# Building a nanobody against an acyl carrier protein, one mutant at a time

The target is an acyl carrier protein from Gammaproteobacteria, one of the small proteins that carry growing acyl chains during fatty acid synthesis. The binder is a nanobody (VHH), so three CDR loops and some framework are available to make contact.

Target sequence: MSTVNVSQILEAIENANLVADVTALDLDKPLRDQGIDSLDFSGVLFNVEEAFGIEIPDDDIDGIQTINQIVTYVNAKV

Starting nanobody: EVQLVESGGGVVQPGGSLRLSCVASRIIFENGLFAWYRQTPGNQRDWLATIGPDGSASYADSVKGRFTVSRDNAKNTVYLQMNSLRPEDTALYYCRDILSGYWGQGTLVTVSS

In silico complex, binder last:
Amino acid sequence: MSTVNVSQILEAIENANLVADVTALDLDKPLRDQGIDSLDFSGVLFNVEEAFGIEIPDDDIDGIQTINQIVTYVNAKV
Amino acid sequence: EVQLVESGGGVVQPGGSLRLSCVASRIIFENGLFAWYRQTPGNQRDWLATIGPDGSASYADSVKGRFTVSRDNAKNTVYLQMNSLRPEDTALYYCRDILSGYWGQGTLVTVSS
Repeated sequence: MSTVNVSQILEAIENANLVADVTALDLDKPLRDQGIDSLDFSGVLFNVEEAFGIEIPDDDIDGIQTINQIVTYVNAKV
Repeated sequence: EVQLVESGGGVVQPGGSLRLSCVASRIIFENGLFAWYRQTPGNQRDWLATIGPDGSASYADSVKGRFTVSRDNAKNTVYLQMNSLRPEDTALYYCRDILSGYWGQGTLVTVSS
């Protein structure tokens, strides 16, 4: 089983073109607290879904707030 | 067949503290993403906090600085330490294993003078 790492998640976020500099993001701080509004956050998660071939139900979205949490989630779903 | 059992709810005065527990069974607990939610009648469940496998935690703005989520992998337990409780914190509190999608049954917290 391939392990999805932070760099792959950051690349998917960067490819969404919703964040100016993914390297400036704090991995343990909610994206919504780092200047990424709710619409952009939804777009980020959509691009992660597409990049890794997974589905993130609406019920899970609020509980997945940080890059490290996204990494954990994606690894459990691929 | 994942089971999550919340406990620790009760009646407390404003300014008081409670610690909620969520015991998980039949999962690989150490890999899990666990979150706490609360619900008042007639409303959607509100997310409060999430804790990941490495112990990193995130919090909703409404509880940041007052609530602390933690986990004890040896006991398969997630905790929510609630301090400086307000009447607005009165709700049914749920834990969730995000990766499996299972919810606990809930534990009631009542904050009233």

Numbering runs sequentially along each chain, not by an antibody scheme. The starting design has no reliably modelled position on the target, so nobody can yet say which of its residues touch what. Every pose and every better-or-worse call below is a prediction from a modelled interface, not a measurement. "The parent" means the best design so far.

## 1. Ser58 to Gly

Ser58 to Gly, predicted call: no difference. The parent stays as it was. Residue 58 sits in the binder's CDR2, and the substitution removes its small hydroxyl side chain. Neither version settles into a trustworthy pose, so there are no contacts to explain the tie.

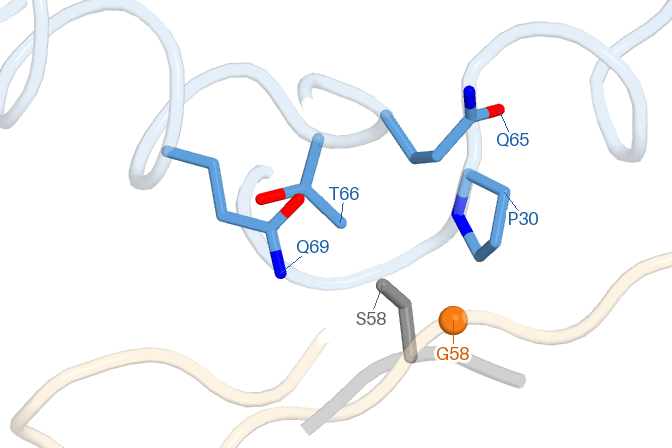
Ser58 to Gly on the binder, old side chain gray and new residue orange, with target residues Pro30, Gln65, Thr66 and Gln69 in blue. Each close-up shows one of several predicted models, with close polar atoms joined by dashes; the text goes by what most predictions agree on, which may be fewer bonds.

## 2. Ile98 to Met

The Ile98 to Met mutant is predicted to show stronger binding than the parent, and it becomes the new parent. Residue 98 is in CDR3. With Ile there is no dependable pose; with Met, the side chain rests against the target's Asp60 and Gly63. Met is longer and more flexible than the branched Ile, which may help it settle there.

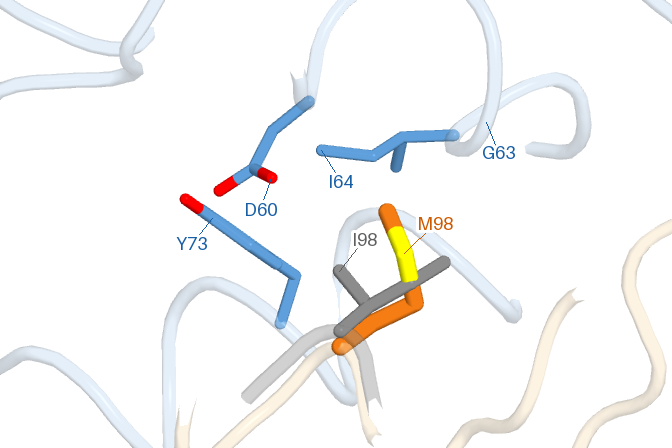
Ile98 to Met on the binder, with target residues Asp60, Gly63, Ile64 and Tyr73.

## 3. Leu33 to Arg, Ser58 to Asn, Arg96 to Leu

For Leu33 to Arg, Ser58 to Asn and Arg96 to Leu together, the predicted affinity shows a large loss, and the parent is kept. In the parent, Leu33 (CDR1) lies against the target's Gln69 and Tyr73, Ser58 touches Gln65 and hydrogen-bonds to Gln69, and Arg96 (CDR3) forms a salt bridge with Asp60. The mutant has no credible pose. Leu at 96 cannot make that charge pair, which probably hurts, but the three substitutions can't be separated here.

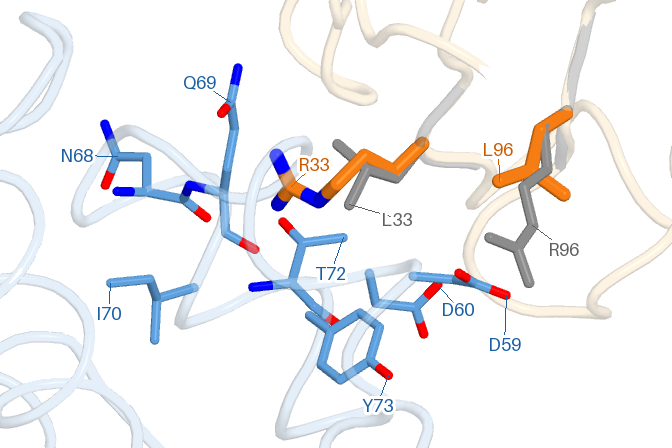
Leu33 to Arg and Arg96 to Leu, laid onto the earlier design's pose, with target residues Asp59, Asp60, Asn68, Gln69, Ile70, Thr72 and Tyr73.

## 4. Ser58 to Leu

Ser58 to Leu, predicted call: far worse. The parent stands. Ser58 contacts the target's Gln65 and hydrogen-bonds to Gln69; with Leu the modelled pose is lost. A likely reason is that Leu is too bulky for a spot held by a small side chain.

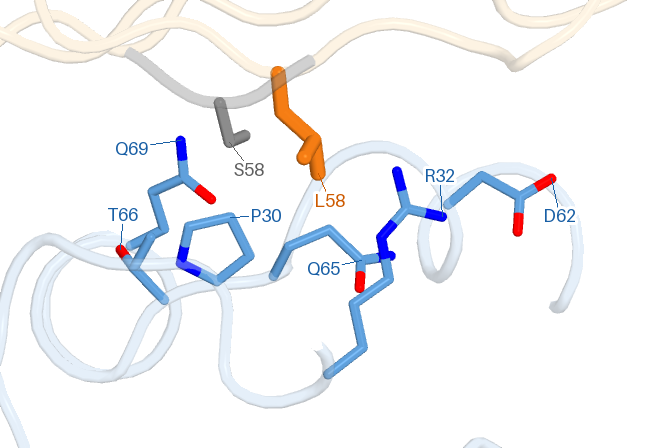
Ser58 to Leu on the binder, with target residues Pro30, Arg32, Asp62, Gln65, Thr66 and Gln69.

## 5. Leu33 to Val

The Leu33 to Val mutant is predicted to show far weaker binding than the parent, which is retained. Leu33 nestles against the target's Gln69 and Tyr73, and the Val version gives no reliable placement. Both side chains are greasy, so the shorter reach of Val is the plausible culprit.

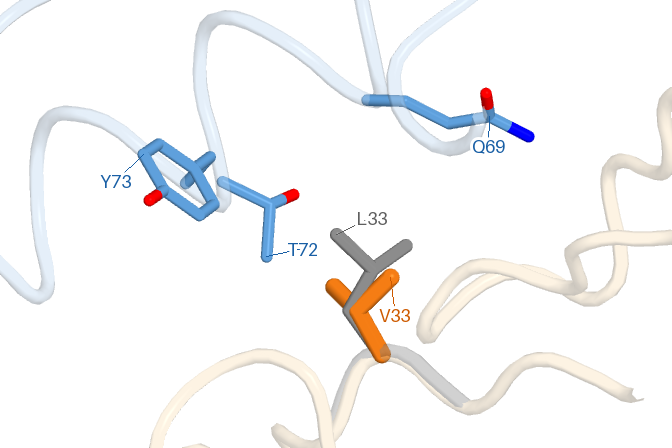
Leu33 to Val, laid onto the earlier design's pose, with target residues Gln69, Thr72 and Tyr73.

## 6. Thr50 to His

For Thr50 to His, the predicted affinity shows a large loss, so the parent carries on. Thr50, in CDR2, hydrogen-bonds through its side chain to the backbone of the target's Gly63 and also touches Gln69. With His, no confident arrangement remains. The bulkier ring may simply not fit where a compact side chain sat.

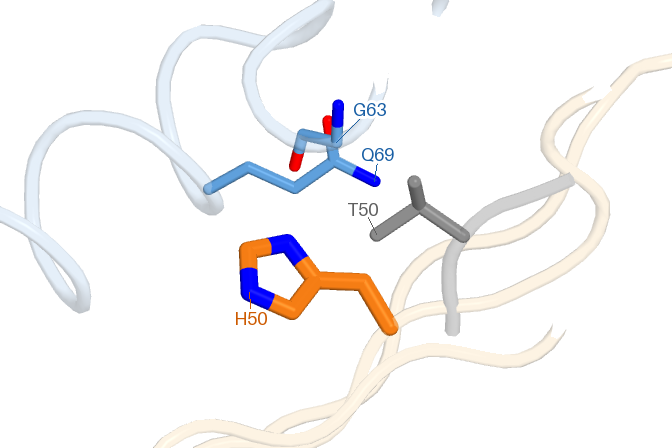
Thr50 to His on the binder, with target residues Gly63 and Gln69.

## 7. Gly52 to Asp

Gly52 to Asp, predicted call: better. This mutant becomes the parent. Gly52 (CDR2) only grazes the target's Gln69, whereas Asp52 hydrogen-bonds to it and lies against it. The binder's Asp61 also gains a salt bridge with the target's Arg32, while Leu33 loses Tyr73. The new polar side chain probably helps through Gln69, despite sitting near the like-charged Asp28 of the target.

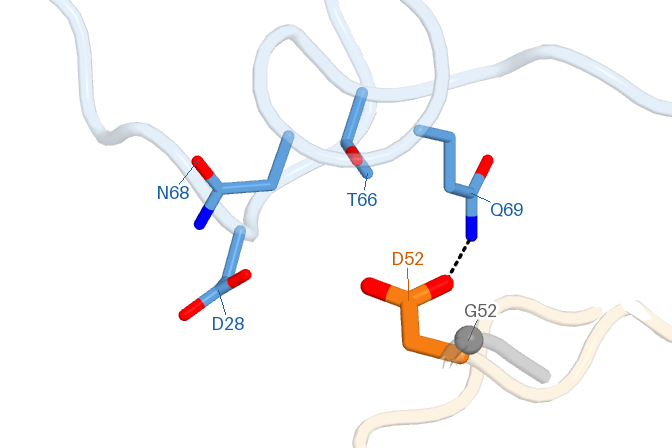
Gly52 to Asp on the binder, with target residues Asp28, Thr66, Asn68 and Gln69.

## 8. Arg96 to Gly

The Arg96 to Gly mutant is predicted to show weaker binding than the parent, which remains in place. Arg96 forms a salt bridge with the target's Asp60 and hydrogen-bonds to the backbone of Asp59. Gly96 holds no steady contact. Met98 picks up Ile64, but Thr50, Pro53 and Ser58 each lose a contact. Losing a positive charge beside acidic residues is the likely cause.

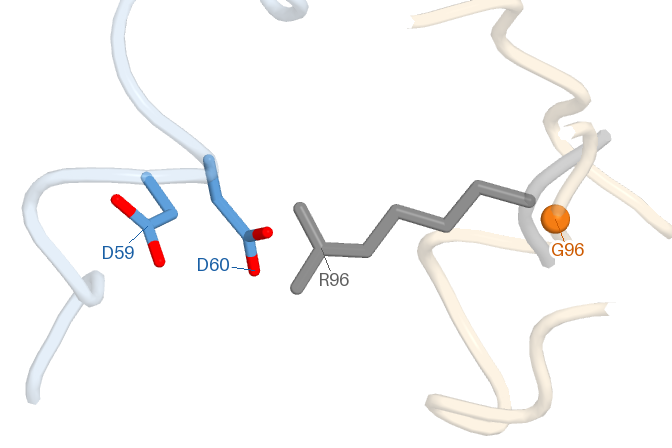
Arg96 to Gly on the binder, with target residues Asp59 and Asp60.

## 9. Asn31 to Glu, Thr50 to Ile, Gly101 to Glu

For Asn31 to Glu, Thr50 to Ile and Gly101 to Glu together, the predicted affinity shows a gain, and the triple mutant is the new parent. Residue 31 (CDR1) goes from a marginal touch on the target's Thr72 to nothing steady. Ile50 gives up the hydrogen bond to the backbone of Gly63 but stays against Gln69. Glu101 (CDR3) lightly meets Lys77.

Elsewhere, Tyr37 reaches Asp59, and Met98 adds Tyr73 and a backbone hydrogen bond to Lys77; contacts from Pro53, Ser58 and Asp61 drop out. Glu near Lys77 is a sensible charge match, but no single substitution can be credited.

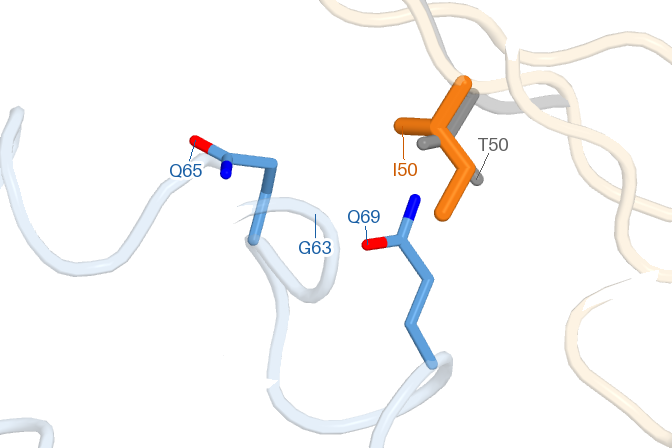
Thr50 to Ile on the binder, with target residues Gly63, Gln65 and Gln69.

## 10. Ser58 to Arg

Ser58 to Arg, predicted call: far worse. The parent is unchanged. Ser58 now touches only the target's Gln65, yet the Arg version has no believable pose. A long, charged side chain is probably too much for a spot occupied by a small one.

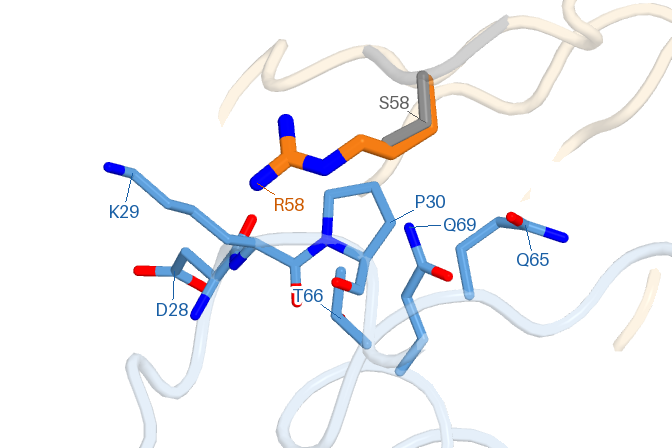
Ser58 to Arg, laid onto the earlier design's pose, with target residues Asp28, Lys29, Pro30, Gln65, Thr66 and Gln69.

## 11. Ile50 to Ala, Ser58 to Ala, Leu99 to Ile

The mutant with Ile50 to Ala, Ser58 to Ala and Leu99 to Ile is predicted to show far weaker binding than the parent, which is kept. In the parent, Ile50 covers the target's Gln69, Ser58 meets Gln65, and Leu99 (CDR3) sits against Thr72, Tyr73 and Ala76. The mutant's pose is not trustworthy. Trimming Ile50 to Ala removes greasy surface, a possible factor, though the substitutions came as a set.

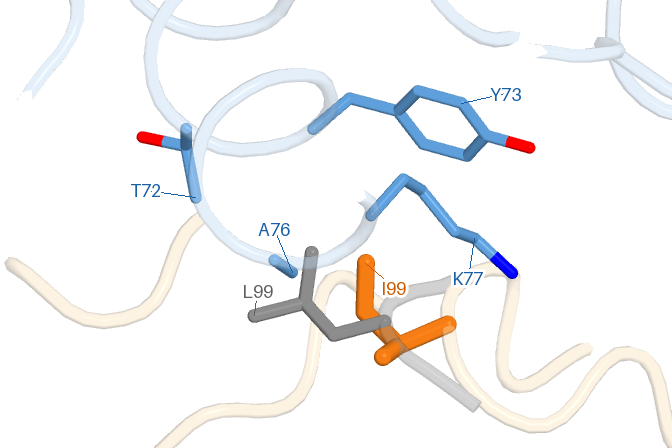
Leu99 to Ile on the binder, with target residues Thr72, Tyr73, Ala76 and Lys77.

## 12. Asp52 to Gly, Ser58 to Ala, Leu99 to Asp

For Asp52 to Gly, Ser58 to Ala and Leu99 to Asp together, the predicted affinity shows a large loss, and the parent holds. Asp52's hydrogen bond to the target's Gln69, Ser58's contact with Gln65 and Leu99's patch at Thr72, Tyr73 and Ala76 all vanish with the pose. A charged Asp is probably a poor replacement for Leu beside Tyr73 and Ala76, but its share of the loss is unknown.

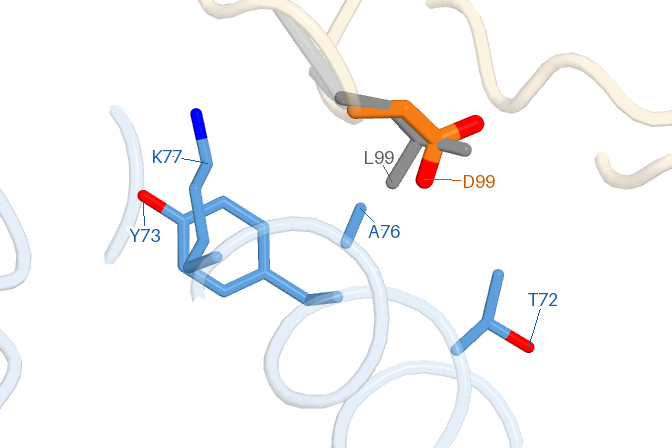
Leu99 to Asp, laid onto the earlier design's pose, with target residues Thr72, Tyr73, Ala76 and Lys77.

## 13. Asp52 to Asn

Asp52 to Asn, predicted call: far worse. The parent stays. Oddly, Asn52 keeps both the hydrogen bond and the packing with the target's Gln69, and it removes the like-charge proximity to Asp28. Asp61 regains its salt bridge with Arg32, while Tyr37 loses Asp59. These contacts don't account for so large a drop.

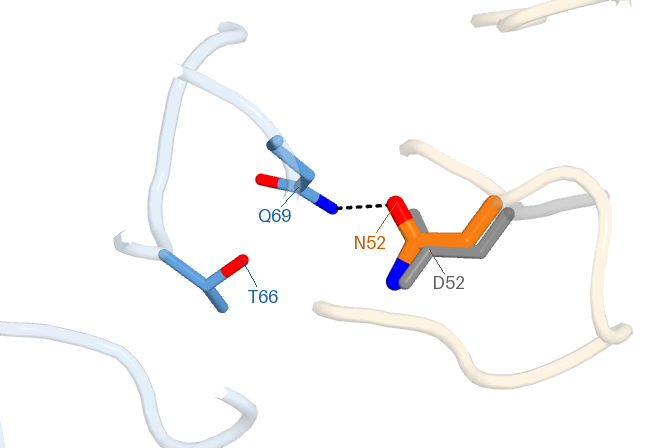
Asp52 to Asn on the binder, with target residues Thr66 and Gln69.

## 14. Tyr59 to Val, Arg96 to Tyr, Leu99 to Met

The mutant with Tyr59 to Val, Arg96 to Tyr and Leu99 to Met is predicted to show weaker binding than the parent, which stays in place. Residue 59 (CDR2) keeps its backbone hydrogen bond to the target's Arg32. Tyr96 hydrogen-bonds to Asp60 and leans on it, but the salt bridge is gone. Met99 loses Tyr73 while gaining a backbone hydrogen bond to Lys77. Asp52 also lets go of Gln69. The missing charge pair at 96 may contribute; the set doesn't prove it.

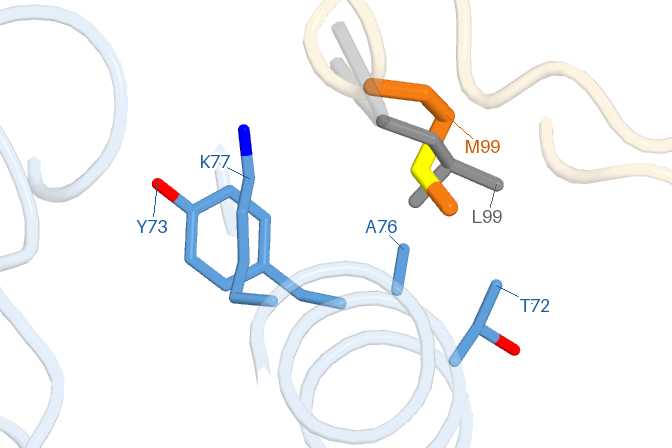
Leu99 to Met on the binder, with target residues Thr72, Tyr73, Ala76 and Lys77.

## 15. Leu99 to Ile, Ser100 to Ala

For Leu99 to Ile with Ser100 to Ala, the predicted affinity is at parity, so the parent is not replaced. Ile99 keeps the target's Tyr73 and Ala76, loses Thr72, and adds a backbone hydrogen bond to Lys77. Residue 100 (CDR3) gives up only a faint touch on Lys77. Ile is about as greasy as Leu, which probably lets it serve here.

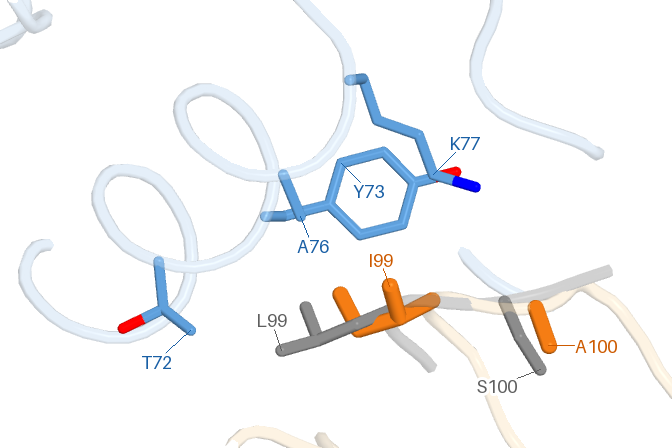
Leu99 to Ile and Ser100 to Ala on the binder, with target residues Thr72, Tyr73, Ala76 and Lys77.

## 16. Leu33 to Met, Ser100 to Thr

Leu33 to Met with Ser100 to Thr, predicted call: better. The double mutant becomes the parent. Leu33 had only a slight touch on the target's Gln69; Met33 sits firmly against Gln69 and Tyr73. Thr100 meets Lys77 as weakly as Ser did, and Glu101 gains Pro57. Met's longer greasy chain plausibly helps, although the pair wasn't split.

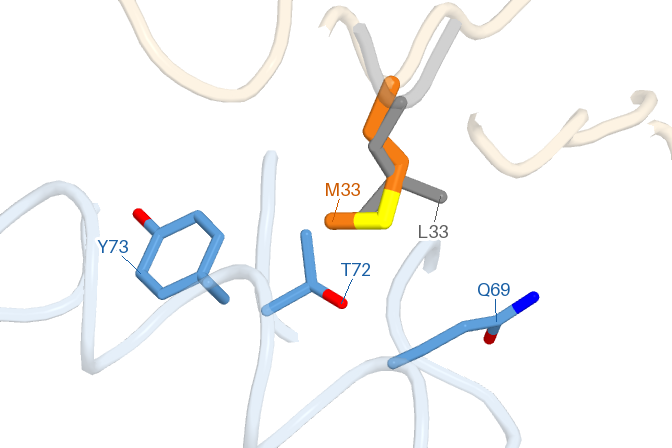
Leu33 to Met on the binder, with target residues Gln69, Thr72 and Tyr73.

## 17. Ile50 to Leu, Ser58 to Asn

The mutant with Ile50 to Leu and Ser58 to Asn is predicted to show far weaker binding than the parent, which remains. Leu50 shifts from the target's Gln69 to Gly63. Asn58 keeps Gln65 and even adds a hydrogen bond to Gln69. Meanwhile Met33 loses Tyr73, Trp47 loses Gln65, and Asp52 loses its hydrogen bond to Gln69. The altered shape at 50 may disturb its neighbours, but that is uncertain.

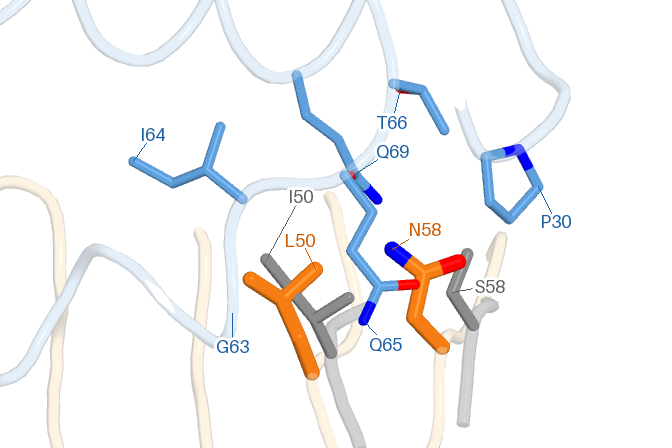
Ile50 to Leu and Ser58 to Asn on the binder, with target residues Pro30, Gly63, Ile64, Gln65, Thr66 and Gln69.

## 18. Asp52 to Glu, Ser58 to Tyr, Met98 to Phe

For Asp52 to Glu, Ser58 to Tyr and Met98 to Phe together, the predicted affinity shows a large loss, and the parent is kept. Asp52 holds the target's Gln69, Ser58 meets Gln65, and Met98 spans Asp60, Gly63 and Tyr73. The mutant has no dependable pose. All three new side chains are larger, so crowding is a reasonable guess.

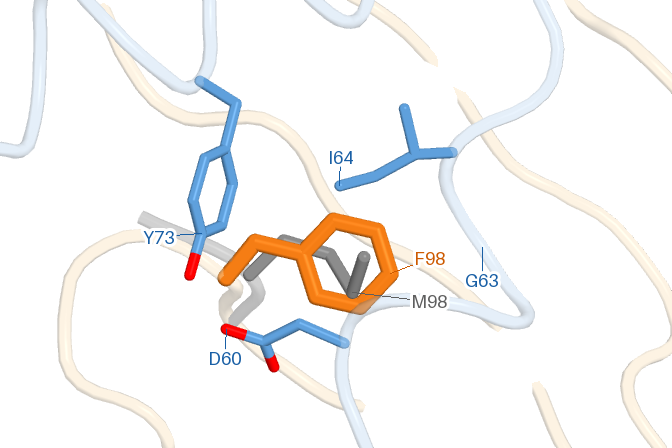
Met98 to Phe on the binder, with target residues Asp60, Gly63, Ile64 and Tyr73.

## What this target wants from a binder

The best design is the mutant that brought in Met33 and Thr100 on top of the earlier gains. It is predicted to be far better than the start, with a moderately confident interface.

Final nanobody: EVQLVESGGGVVQPGGSLRLSCVASRIIFEEGMFAWYRQTPGNQRDWLAIIDPDGSASYADSVKGRFTVSRDNAKNTVYLQMNSLRPEDTALYYCRDMLTEYWGQGTLVTVSS

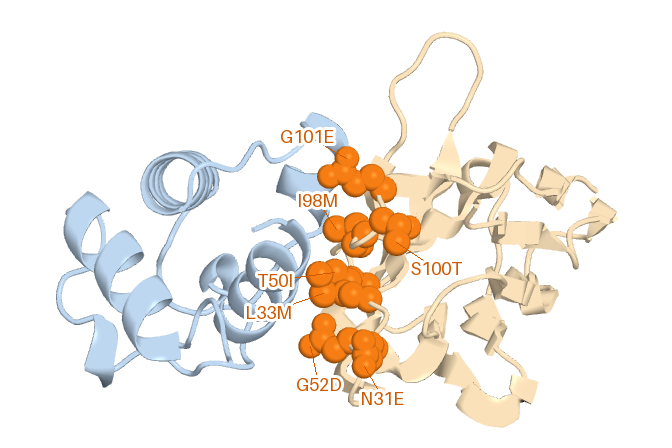
The whole final complex, target pale blue and binder pale orange, with side chains that differ from the start as orange spheres.

The predictions favor a greasy core framed by a few polar and charged contacts. At 33, use a long, flexible greasy side chain: Val alone does far worse, and Met arrives with a gain, though paired with Thr100. At 98, Met beats Ile; Phe falls short only in company. At 99, stay greasy: Leu is the safe choice, Ile is tolerated in one pairing, and Asp appears only in a losing set.

At 96, keep Arg for the target's Asp60; Gly alone is worse, and Leu and Tyr both sit in losing sets. At 52, keep Asp: it beats Gly, and even Asn does far worse for reasons the contacts don't show. At 50, Ile belongs to a winning set, His loses out alone, and Ala and Leu do so in combinations.

At 58, keep Ser. Leu and Arg each do far worse alone, while Asn, Ala and Tyr appear only in losing sets; Gly's tie came before there was a pose to judge. Glu101 makes a modelled salt bridge with the target's Lys77, but its own contribution was never isolated. Above all, the predictions favor avoiding bulk at 58 and the loss of positive charge at 96.